Designing an antibody against a thioredoxin family protein

A tryptophan sits in a loop just ahead of the paired cysteines typical of thioredoxins, offering a broad ring for a binder to lie against. The target here was a thioredoxin family protein from an Acholeplasmataceae bacterium, possibly one domain of it, and the binder was an antibody Fv. All structures and binding effects are model predictions, and experiments might show otherwise.

Target: MVNMITYLNSLNYNKEVTLNKKRVILLFTASWCLACDEILPKYEQWAKRYSNKLEFKIVDMHKNKRIVKKYDVASSLTFLIIENKTVINRFAGMQTDETFDYFINRK

Starting design: VH: QVQLVQSGAEVKKPGSSVKVSCKVSGGSLRRYAMNWVRQAPGQGLEWMGRIIPTRGKTNYAQKFQGRVTITADESTSTAYMELSSLRSEDTAVYYCARRHYSTQGDIWGQGTMVTVSS VL: DIQMTQSPSSLSASVGDRVTITCQASQDIFIALNWYQHKPGKAPNLLISDARILLTGVPSRFSGSGSGTHFTFTISSLQPEDIATYYCQHIFDKNSVTFGQGTKLEIK

Computed backbone of the complex, before any changes:
Amino acid sequence: MVNMITYLNSLNYNKEVTLNKKRVILLFTASWCLACDEILPKYEQWAKRYSNKLEFKIVDMHKNKRIVKKYDVASSLTFLIIENKTVINRFAGMQTDETFDYFINRK
Amino acid sequence: QVQLVQSGAEVKKPGSSVKVSCKVSGGSLRRYAMNWVRQAPGQGLEWMGRIIPTRGKTNYAQKFQGRVTITADESTSTAYMELSSLRSEDTAVYYCARRHYSTQGDIWGQGTMVTVSS
Amino acid sequence: DIQMTQSPSSLSASVGDRVTITCQASQDIFIALNWYQHKPGKAPNLLISDARILLTGVPSRFSGSGSGTHFTFTISSLQPEDIATYYCQHIFDKNSVTFGQGTKLEIK
């Protein structure tokens, strides 16, 4: 099964994150982020590979300032892993397959 | 140690073109953006545009659209900026700058003086 | 186009002083703002990205704050080597990058 990446907004945030019983990963992007065009294909590949572990979401920072403030996200290319309304991991920057696997499997 | 080495100063006539080179010594263009910024005498810094060499993607400031062409040669680790239809107000120091698109920091070239006079 | 207005255009301060420079954007750019230092005879140097992220190797006396349209750059205790012109730069859109006009900082 292939999980589609969901782009978060004010209308779907509660359904996709707050009320979601599955583990969710959020990737914060921005229009000024040069690396964001490079990360998206990788993120899609990871969404397929880890579909049984995580639901994959994207947050455009400028369009979702409330979400950015809620999690105190300082920059684009920030990843948050959320389970039961709690951020259980946070990491940032470009990732390899190996580093991404490490971070999503760490408590 | 990585350095950006630019081509030497140029004196040009109005209506001509200039092509400034920026060679990355001790490094590469892979996973970096190459920006071009100029400073006219007594003026501030002005962004002209950039290239992302691995994607061949360019962005130009609206002011220079149609007059500036930014290119890169990955085999020589060199970026180029060509400005056409030169005018006296194009007299400036032209800088190249390399920035990794997923990390902090940038490295700048030494600058190239371009003087446009009749 | 997004205009960036810095204040002041120049200032003189003594070693040890707290220095504050502001930058105003003509529209909301959220946190898409950088601060550069340009010392005489040197190339420009990026100090702060995304309004408040201090670059590696940049002394901790430098800081940035703000979001939206109003941004502040601070040197907590001015040092002689901080003589430079300082620029804010918005990066809000990949196709629209603008520097402020600069603030020339001198030592009394």
């Amino acid at each position: 099964m292939v999980n589609m990446i969901t782009y978060l907004n004010s209308l779907n945030y509660n359904k996709e994150v707050t009320l979601n019983k599955k583990r969710v990963i959020l990737l914060f992007t921005a229009s000024w982020c040069l690396a964001c065009d490079e990360i998206l294909p990788k993120y899609e590949q990871w969404a397929k590979r880890y579909s049984n572990k995580l639901e994959f979401k994207i947050v455009d920072m400028h369009k979702n300032k409330r979400i950015v403030k809620k999690y105190d996200v300082a920059s684009s290319l920030t990843f948050l892993i959320i389970e039961n309304k709690t951020v259980i991991n946070r990491f940032a920057g470009m990732q390899t397959d190996e580093t991404f696997d490490y971070f999503i499997n760490r408590k | 140690q990585v350095q950006l080495v630019q081509s030497g100063a140029e004196v040009k006539k109005p209506g001509s073109s200039v092509k400034v080179s920026c060679k990355v010594s001790g490094g590469s263009l892979r996973r970096y953006a190459m920006n071009w910024v100029r400073q006219a005498p007594g003026q501030g810094l002005e962004w002209m545009g950039r290239i992302i060499p691995t994607r061949g993607k360019t962005n130009y400031a609206q002011k220079f659209q149609g007059r500036v062409t930014i290119t890169a040669d990955e085999s020589t680790s060199t970026a180029y900026m060509e400005l056409s239809s030169l005018r006296s107000e194009d007299t400036a120091v032209y800088y190249c700058a390399r920035r990794h698109y997923s990390t902090q920091g940038d490295i700048w070239g030494q600058g190239t003086m371009v003087t446009v006079s009749s | 186009d997004i205009q960036m207005t810095q204040s002041p255009s120049s200032l003189s301060a003594s070693v040890g002083d707290r220095v504050t420079i502001t930058c105003q954007a003509s529209q909301d750019i959220f946190i898409a703002l950088n601060w550069y230092q340009h010392k005489p005879g040197k190339a420009p140097n990026l100090l702060i990205s995304d309004a408040r992220i201090l670059l590696t190797g940049v002394p901790s006396r430098f800081s940035g704050s703000g979001s939206g349209t109003h941004f502040t750059f601070t040197i907590s205790s001015l040092q002689p080597e901080d003589i430079a012109t300082y620029y804010c730069q918005h990066i809000f859109d990949k196709n629209s990058v603008t520097f402020g006009q600069g603030t020339k900082l001198e030592i009394k």

Numbering runs sequentially along each chain, not by an antibody scheme. Binder residues are marked VH or VL, and unmarked residues belong to the target. At the start, VL surrounded that tryptophan, Trp32, and formed salt bridges with Asp37, Lys65 and Asp72. VH covered the helix bearing Leu34, Ala35, Asp37 and Glu38, and reached Met94. Each candidate was made from the best design so far and compared with it.

1. Four substitutions came together: VH Arg55 to Lys, VH Ser102 to Leu, VL Phe30 to Leu and VL Phe92 to Asn. The candidate was predicted to bind far worse and could not be placed reliably on the target. VH Arg55 had bonded to the Leu34 backbone, Asp37 and Glu38, VH Ser102 had touched Met94, and both phenylalanines had lain against Trp32 and His62. Losing the rings or arginine's forked tip could have hurt, but the effects were inseparable.

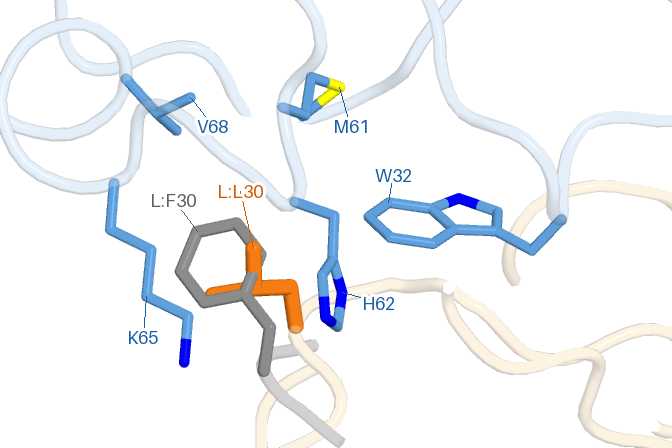
VL Phe30 to Leu beside Trp32, Met61, His62, Lys65 and Val68, with the old side chain gray, the new one orange and target residues blue. Dashes in these pictures mark polar contacts in a single prediction; a bond that most other predictions lack is treated as absent in the text.

2. With VL Phe92 to Glu alone, the modelled interface deteriorated sharply, leaving no dependable binding arrangement. This CDR-L3 ring had rested on Trp32 and His62. Glutamate offers little flat surface and is costly to shield from water, which probably made it a poor partner for those aromatic neighbours.

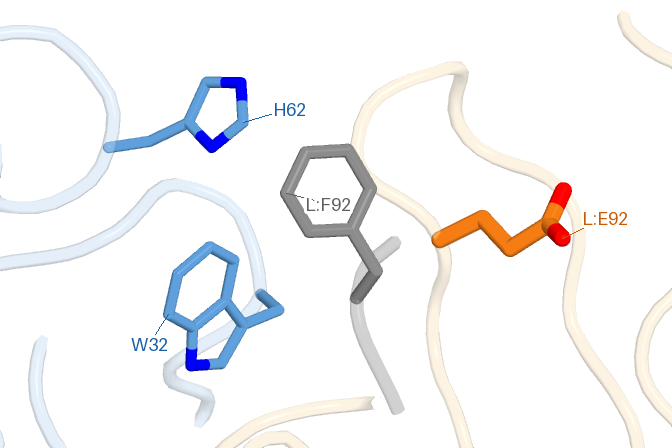
VL Phe92 to Glu near Trp32 and His62.

3. Pairing VL Phe30 to Leu with VL Ile91 to Leu gave a candidate predicted to bind much worse, its position on the target uncertain. VL Phe30, in CDR-L1, had nestled among Trp32, Met61, His62, Lys65 and Val68, while VL Ile91 had pressed on Trp32. Both replacements were still hydrophobic, suggesting that size or shape mattered at one or both positions.

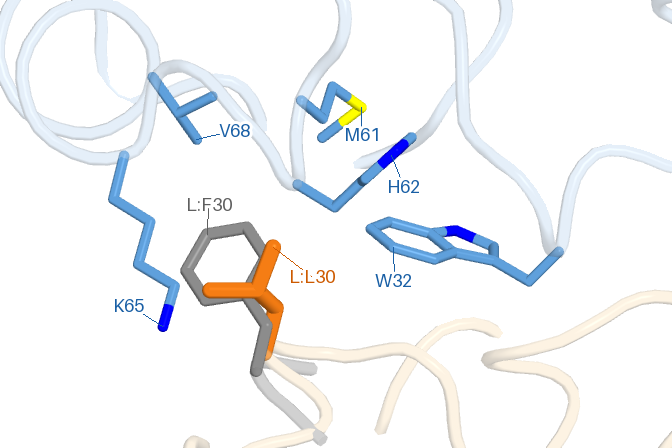
VL Phe30 to Leu among Trp32, Met61, His62, Lys65 and Val68.

4. VL Asp50 to Lys, in CDR-L2, made the modelled interface deteriorate severely, and no trustworthy complex emerged. The aspartate had only grazed Trp32, Ala74, Ser75 and Ser76, so lost contacts hardly explained the result. A long, positive side chain may have been difficult to accommodate so close to the tryptophan.

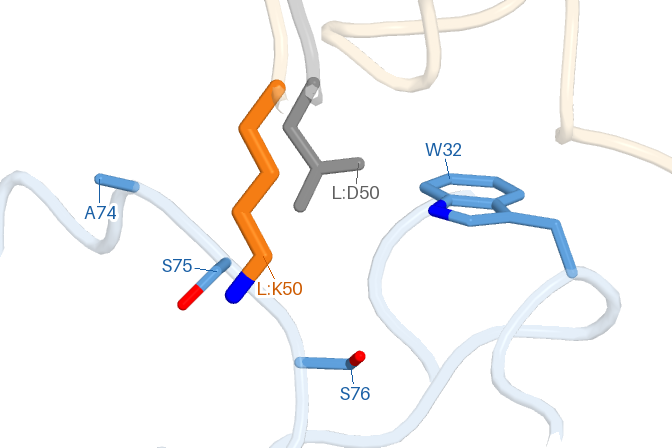
VL Asp50 to Lys, overlaid on the earlier design's pose, with Trp32, Ala74, Ser75 and Ser76.

5. VL Phe30 to Ala and VL Asp50 to His together were predicted to bind far worse, again without a convincing placement. Alanine could hardly fill the space between Trp32 and the helix carrying His62, and histidine put a ring where a short acid had skirted Ser75. Either might have been responsible. The starting design remained the best so far.

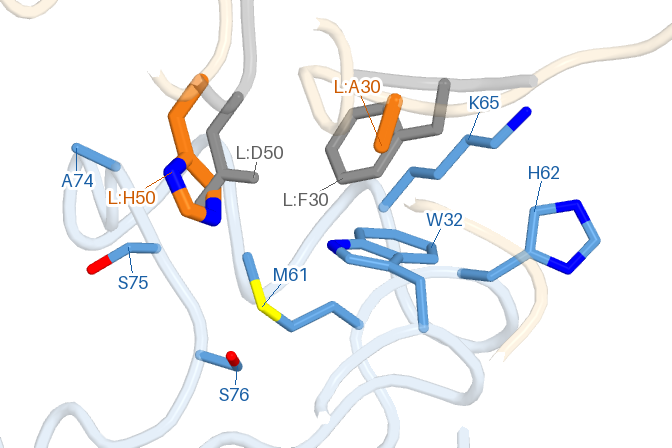
VL Phe30 to Ala and VL Asp50 to His, overlaid on the earlier design's pose, with Trp32, Met61, His62, Lys65, Ala74, Ser75 and Ser76.

6. With VH Tyr101 to Leu, in CDR-H3, the modelled interface improved. Leucine kept the packing against Leu34 and Ala35 and the backbone hydrogen bond to Ala35, but gave up contact with Glu38. That glutamate gained a salt bridge to VH Arg31, and VL Asp28 gained a hydrogen bond to His62. The smaller side chain may have suited the nonpolar patch while freeing Glu38 for a charged partner. This became the best design so far.

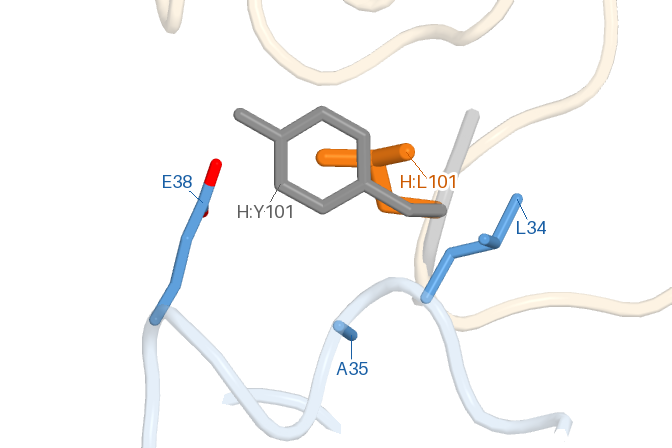
VH Tyr101 to Leu beside Leu34, Ala35 and Glu38.

7. A candidate combining VL Ile53 to Val and VL Asp93 to Asn was predicted to bind better. Valine leaned on Ala74 as isoleucine had, and VL position 93 made no lasting target contact either way. VL Asp50 now rested against Ser75, perhaps because the shorter valine let CDR-L2 settle closer. Neither substitution could be credited alone, and both were carried forward.

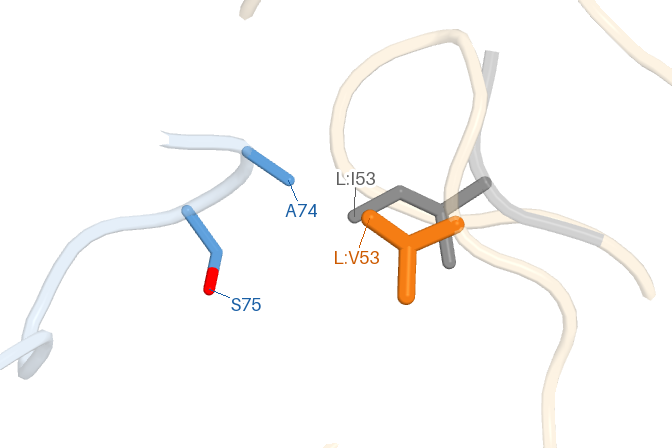
VL Ile53 to Val near Ala74 and Ser75.

8. VH Gly56 to Asp and VH Ser102 to Trp left predicted binding about the same. The aspartate, like the glycine, stayed clear of the target. The tryptophan kept serine's contact with Met94 and added packing and a hydrogen bond to Glu38, but VH Leu101 stopped packing against Ala35. Gain and loss may have cancelled, and the pair was not retained.

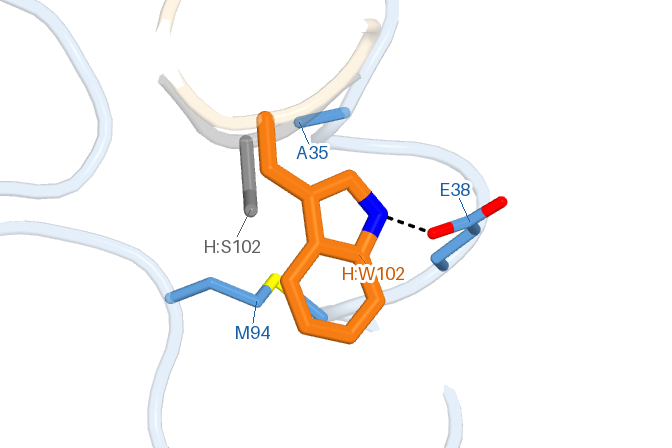
VH Ser102 to Trp with Ala35, Glu38 and Met94.

9. After VH Arg31 to Ser and VL Arg52 to His, the modelled interface deteriorated greatly. The arginines' salt bridges, to Glu38 and Asp72 respectively, disappeared, and VL His52 only brushed Ala74. VH Arg55 also lost its bonds to the Leu34 backbone and Asp37, and VH Leu101 left Leu34. New contacts from VH Leu101 to Met94 and VL Asp50 to Trp32 did not compensate. Removing long, positive side chains from both flanks probably let the binder shift.

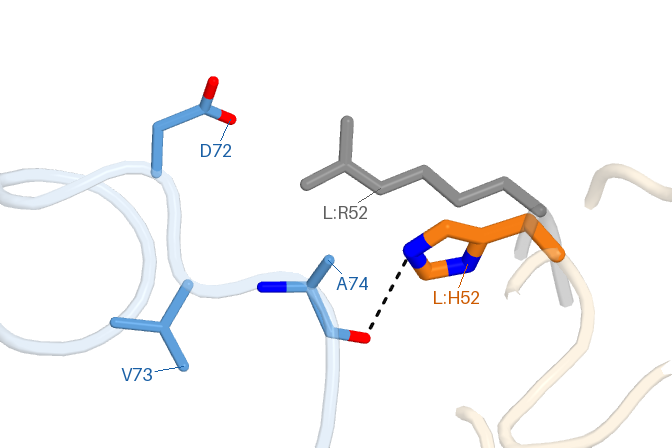
VL Arg52 to His near Asp72, Val73 and Ala74.

10. VH Ala33 to Val and VH Thr54 to Ile were combined with VH Gly56 to Asp and VH Ser102 to Trp, and this candidate was predicted to bind better. VH Trp102 lay against Ala35 and Met94 and hydrogen-bonded to Glu38, while VH Ile52 newly met Leu34. VH Arg31 lost its salt bridge, and VH Leu101 lost its packing and hydrogen bond with Ala35. Comparison with candidate 8 pointed to VH Val33, VH Ile54 or both as the difference. The valine only skimmed Leu34 and the isoleucine made no steady contact, so they may have acted by shaping the loops. All four substitutions entered the best design so far.

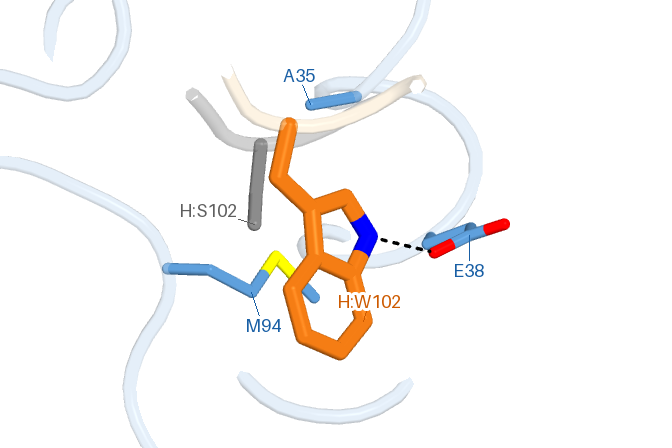
VH Ser102 to Trp alongside Ala35, Glu38 and Met94.

11. The set VH Leu29 to Phe, VH Trp102 to Leu, VL Leu55 to Gln and VL Asn95 to Arg was predicted to bind much worse. VH Leu102 touched Glu38 and Met94 but lacked tryptophan's hydrogen bond and its contact with Ala35. The other positions had no persistent target contact before or after. Since serine and tryptophan had fared similarly in candidate 8, the contacts did not fully explain so large a drop.

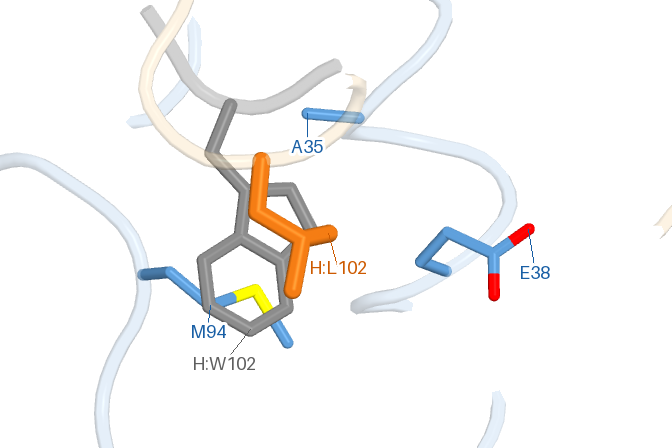
VH Trp102 to Leu with Ala35, Glu38 and Met94.

12. With VH Arg50 to Gly, VH Arg55 to Tyr, VL Ile31 to Met and VL Asp50 to Ser, the modelled interface deteriorated drastically, and no reliable arrangement was found. Tyrosine could not reproduce the salt bridges from VH Arg55 to Asp37 and Glu38, and flexible methionine replaced a branched residue that had supported Trp32. VH Arg50 and VL Asp50 had touched the target only lightly. Charge loss was a plausible cause, but no substitution was isolated.

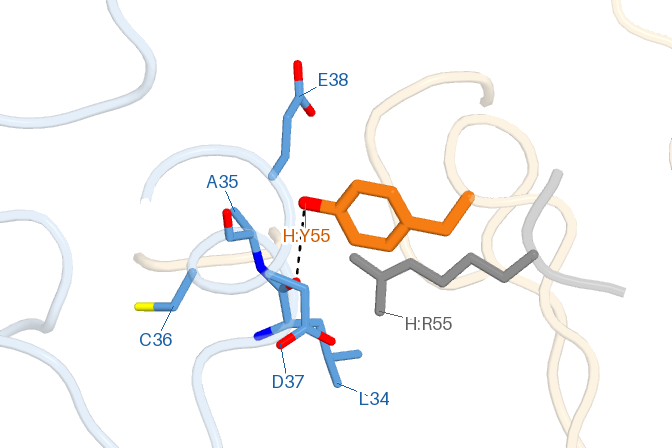
VH Arg55 to Tyr beside Leu34, Ala35, Cys36, Asp37 and Glu38.

13. VL Leu55 to His plus VL Ile91 to Pro yielded a candidate predicted to bind far worse. VL position 55 stayed away from the target. Proline scarcely reached Trp32, and neighbouring VL Phe92 came off both Trp32 and His62, suggesting that proline's constrained backbone had reshaped CDR-L3. New hydrogen bonds to Ser31, Trp32 and Ala35 did not make up the loss.

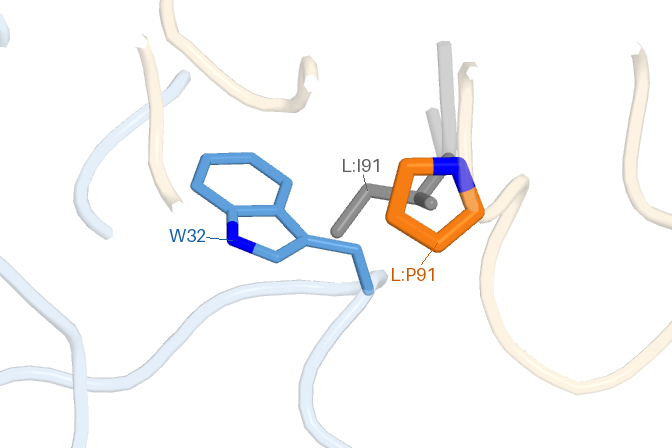
VL Ile91 to Pro beside Trp32.

14. The substitutions were VH Arg99 to His, VL Phe30 to Gly, VL Ala32 to Gly and VL Val97 to Ser, and the modelled interface deteriorated steeply. The glycines kept only faint contact with Trp32, and VL position 30 no longer reached Met61, Lys65 or Val68. VH position 99 lost a marginal touch on Leu34, while VL position 97 remained out of contact. Despite new contacts from VL Asp28 to His62 and the VL Phe92 backbone to Ser31, stripping CDR-L1 seemed the likeliest cause.

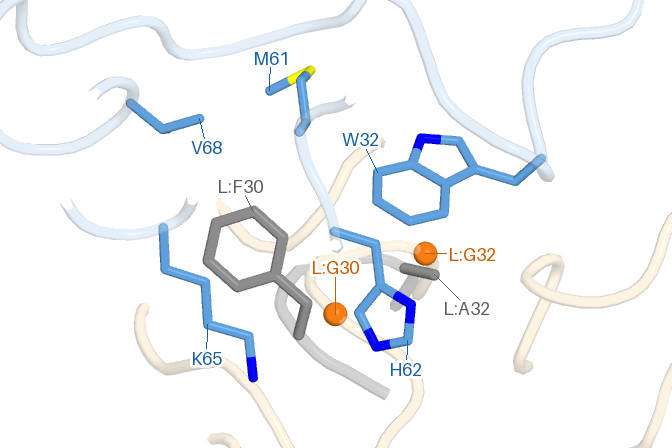
VL Phe30 to Gly and VL Ala32 to Gly with Trp32, Met61, His62, Lys65 and Val68.

15. Changing VL Phe92 to Gly and VL Ser96 to Pro gave a candidate predicted to bind worse. Glycine lost His62 and only grazed Trp32, VL position 96 made no steady contact, and VL Asp50 moved against Ser75. The drop was milder than with glutamate in candidate 2, perhaps because glycine removed the ring without adding a charge, although the other differences between the designs clouded that comparison.

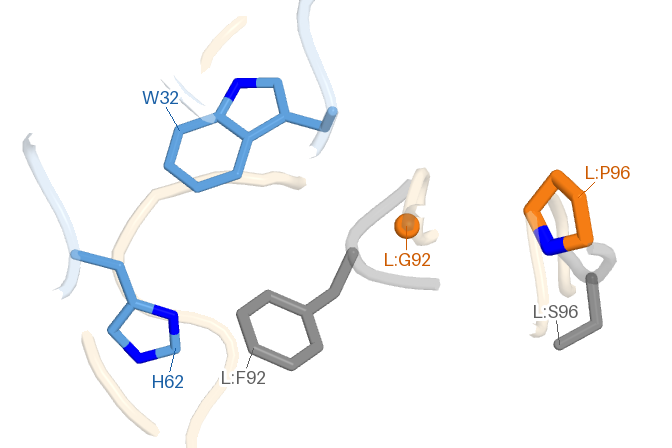
VL Phe92 to Gly and VL Ser96 to Pro, with Trp32 and His62.

Candidate 10 was the best overall, predicted to bind far better than the starting design and with a confidently modelled interface. It carried VH Val33, Ile54, Asp56, Leu101 and Trp102, together with VL Val53 and Asn93.

Final design: VH: QVQLVQSGAEVKKPGSSVKVSCKVSGGSLRRYVMNWVRQAPGQGLEWMGRIIPIRDKTNYAQKFQGRVTITADESTSTAYMELSSLRSEDTAVYYCARRHLWTQGDIWGQGTMVTVSS VL: DIQMTQSPSSLSASVGDRVTITCQASQDIFIALNWYQHKPGKAPNLLISDARVLLTGVPSRFSGSGSGTHFTFTISSLQPEDIATYYCQHIFNKNSVTFGQGTKLEIK

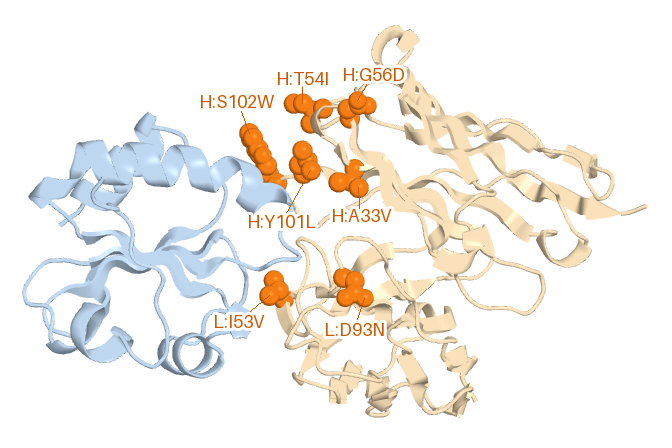
The final complex, with the target pale blue, the binder pale orange and side chains that differ from the start as orange spheres.

The predictions favored a close-fitting hydrophobic enclosure for Trp32, with aromatic rings at VL Phe30 and Phe92 and support from VL Ile31, Ala32 and Ile91. Around it they favored complementary charges: VH Arg55 facing Asp37 and Glu38, VL Arg52 facing Asp72, and VL Asp28 facing Lys65. Several of these residues were changed only in groups, so their individual importance remained uncertain. Leucine was preferred to tyrosine at VH position 101 against Leu34, and VH Trp102 suited Ala35, Glu38 and Met94 in combination with the other VH substitutions. The changes to avoid, on these predictions, were shrinking or charging the side chains around Trp32, putting proline at VL position 91 or lysine at VL position 50, and removing the arginines that met the target's acidic flanks.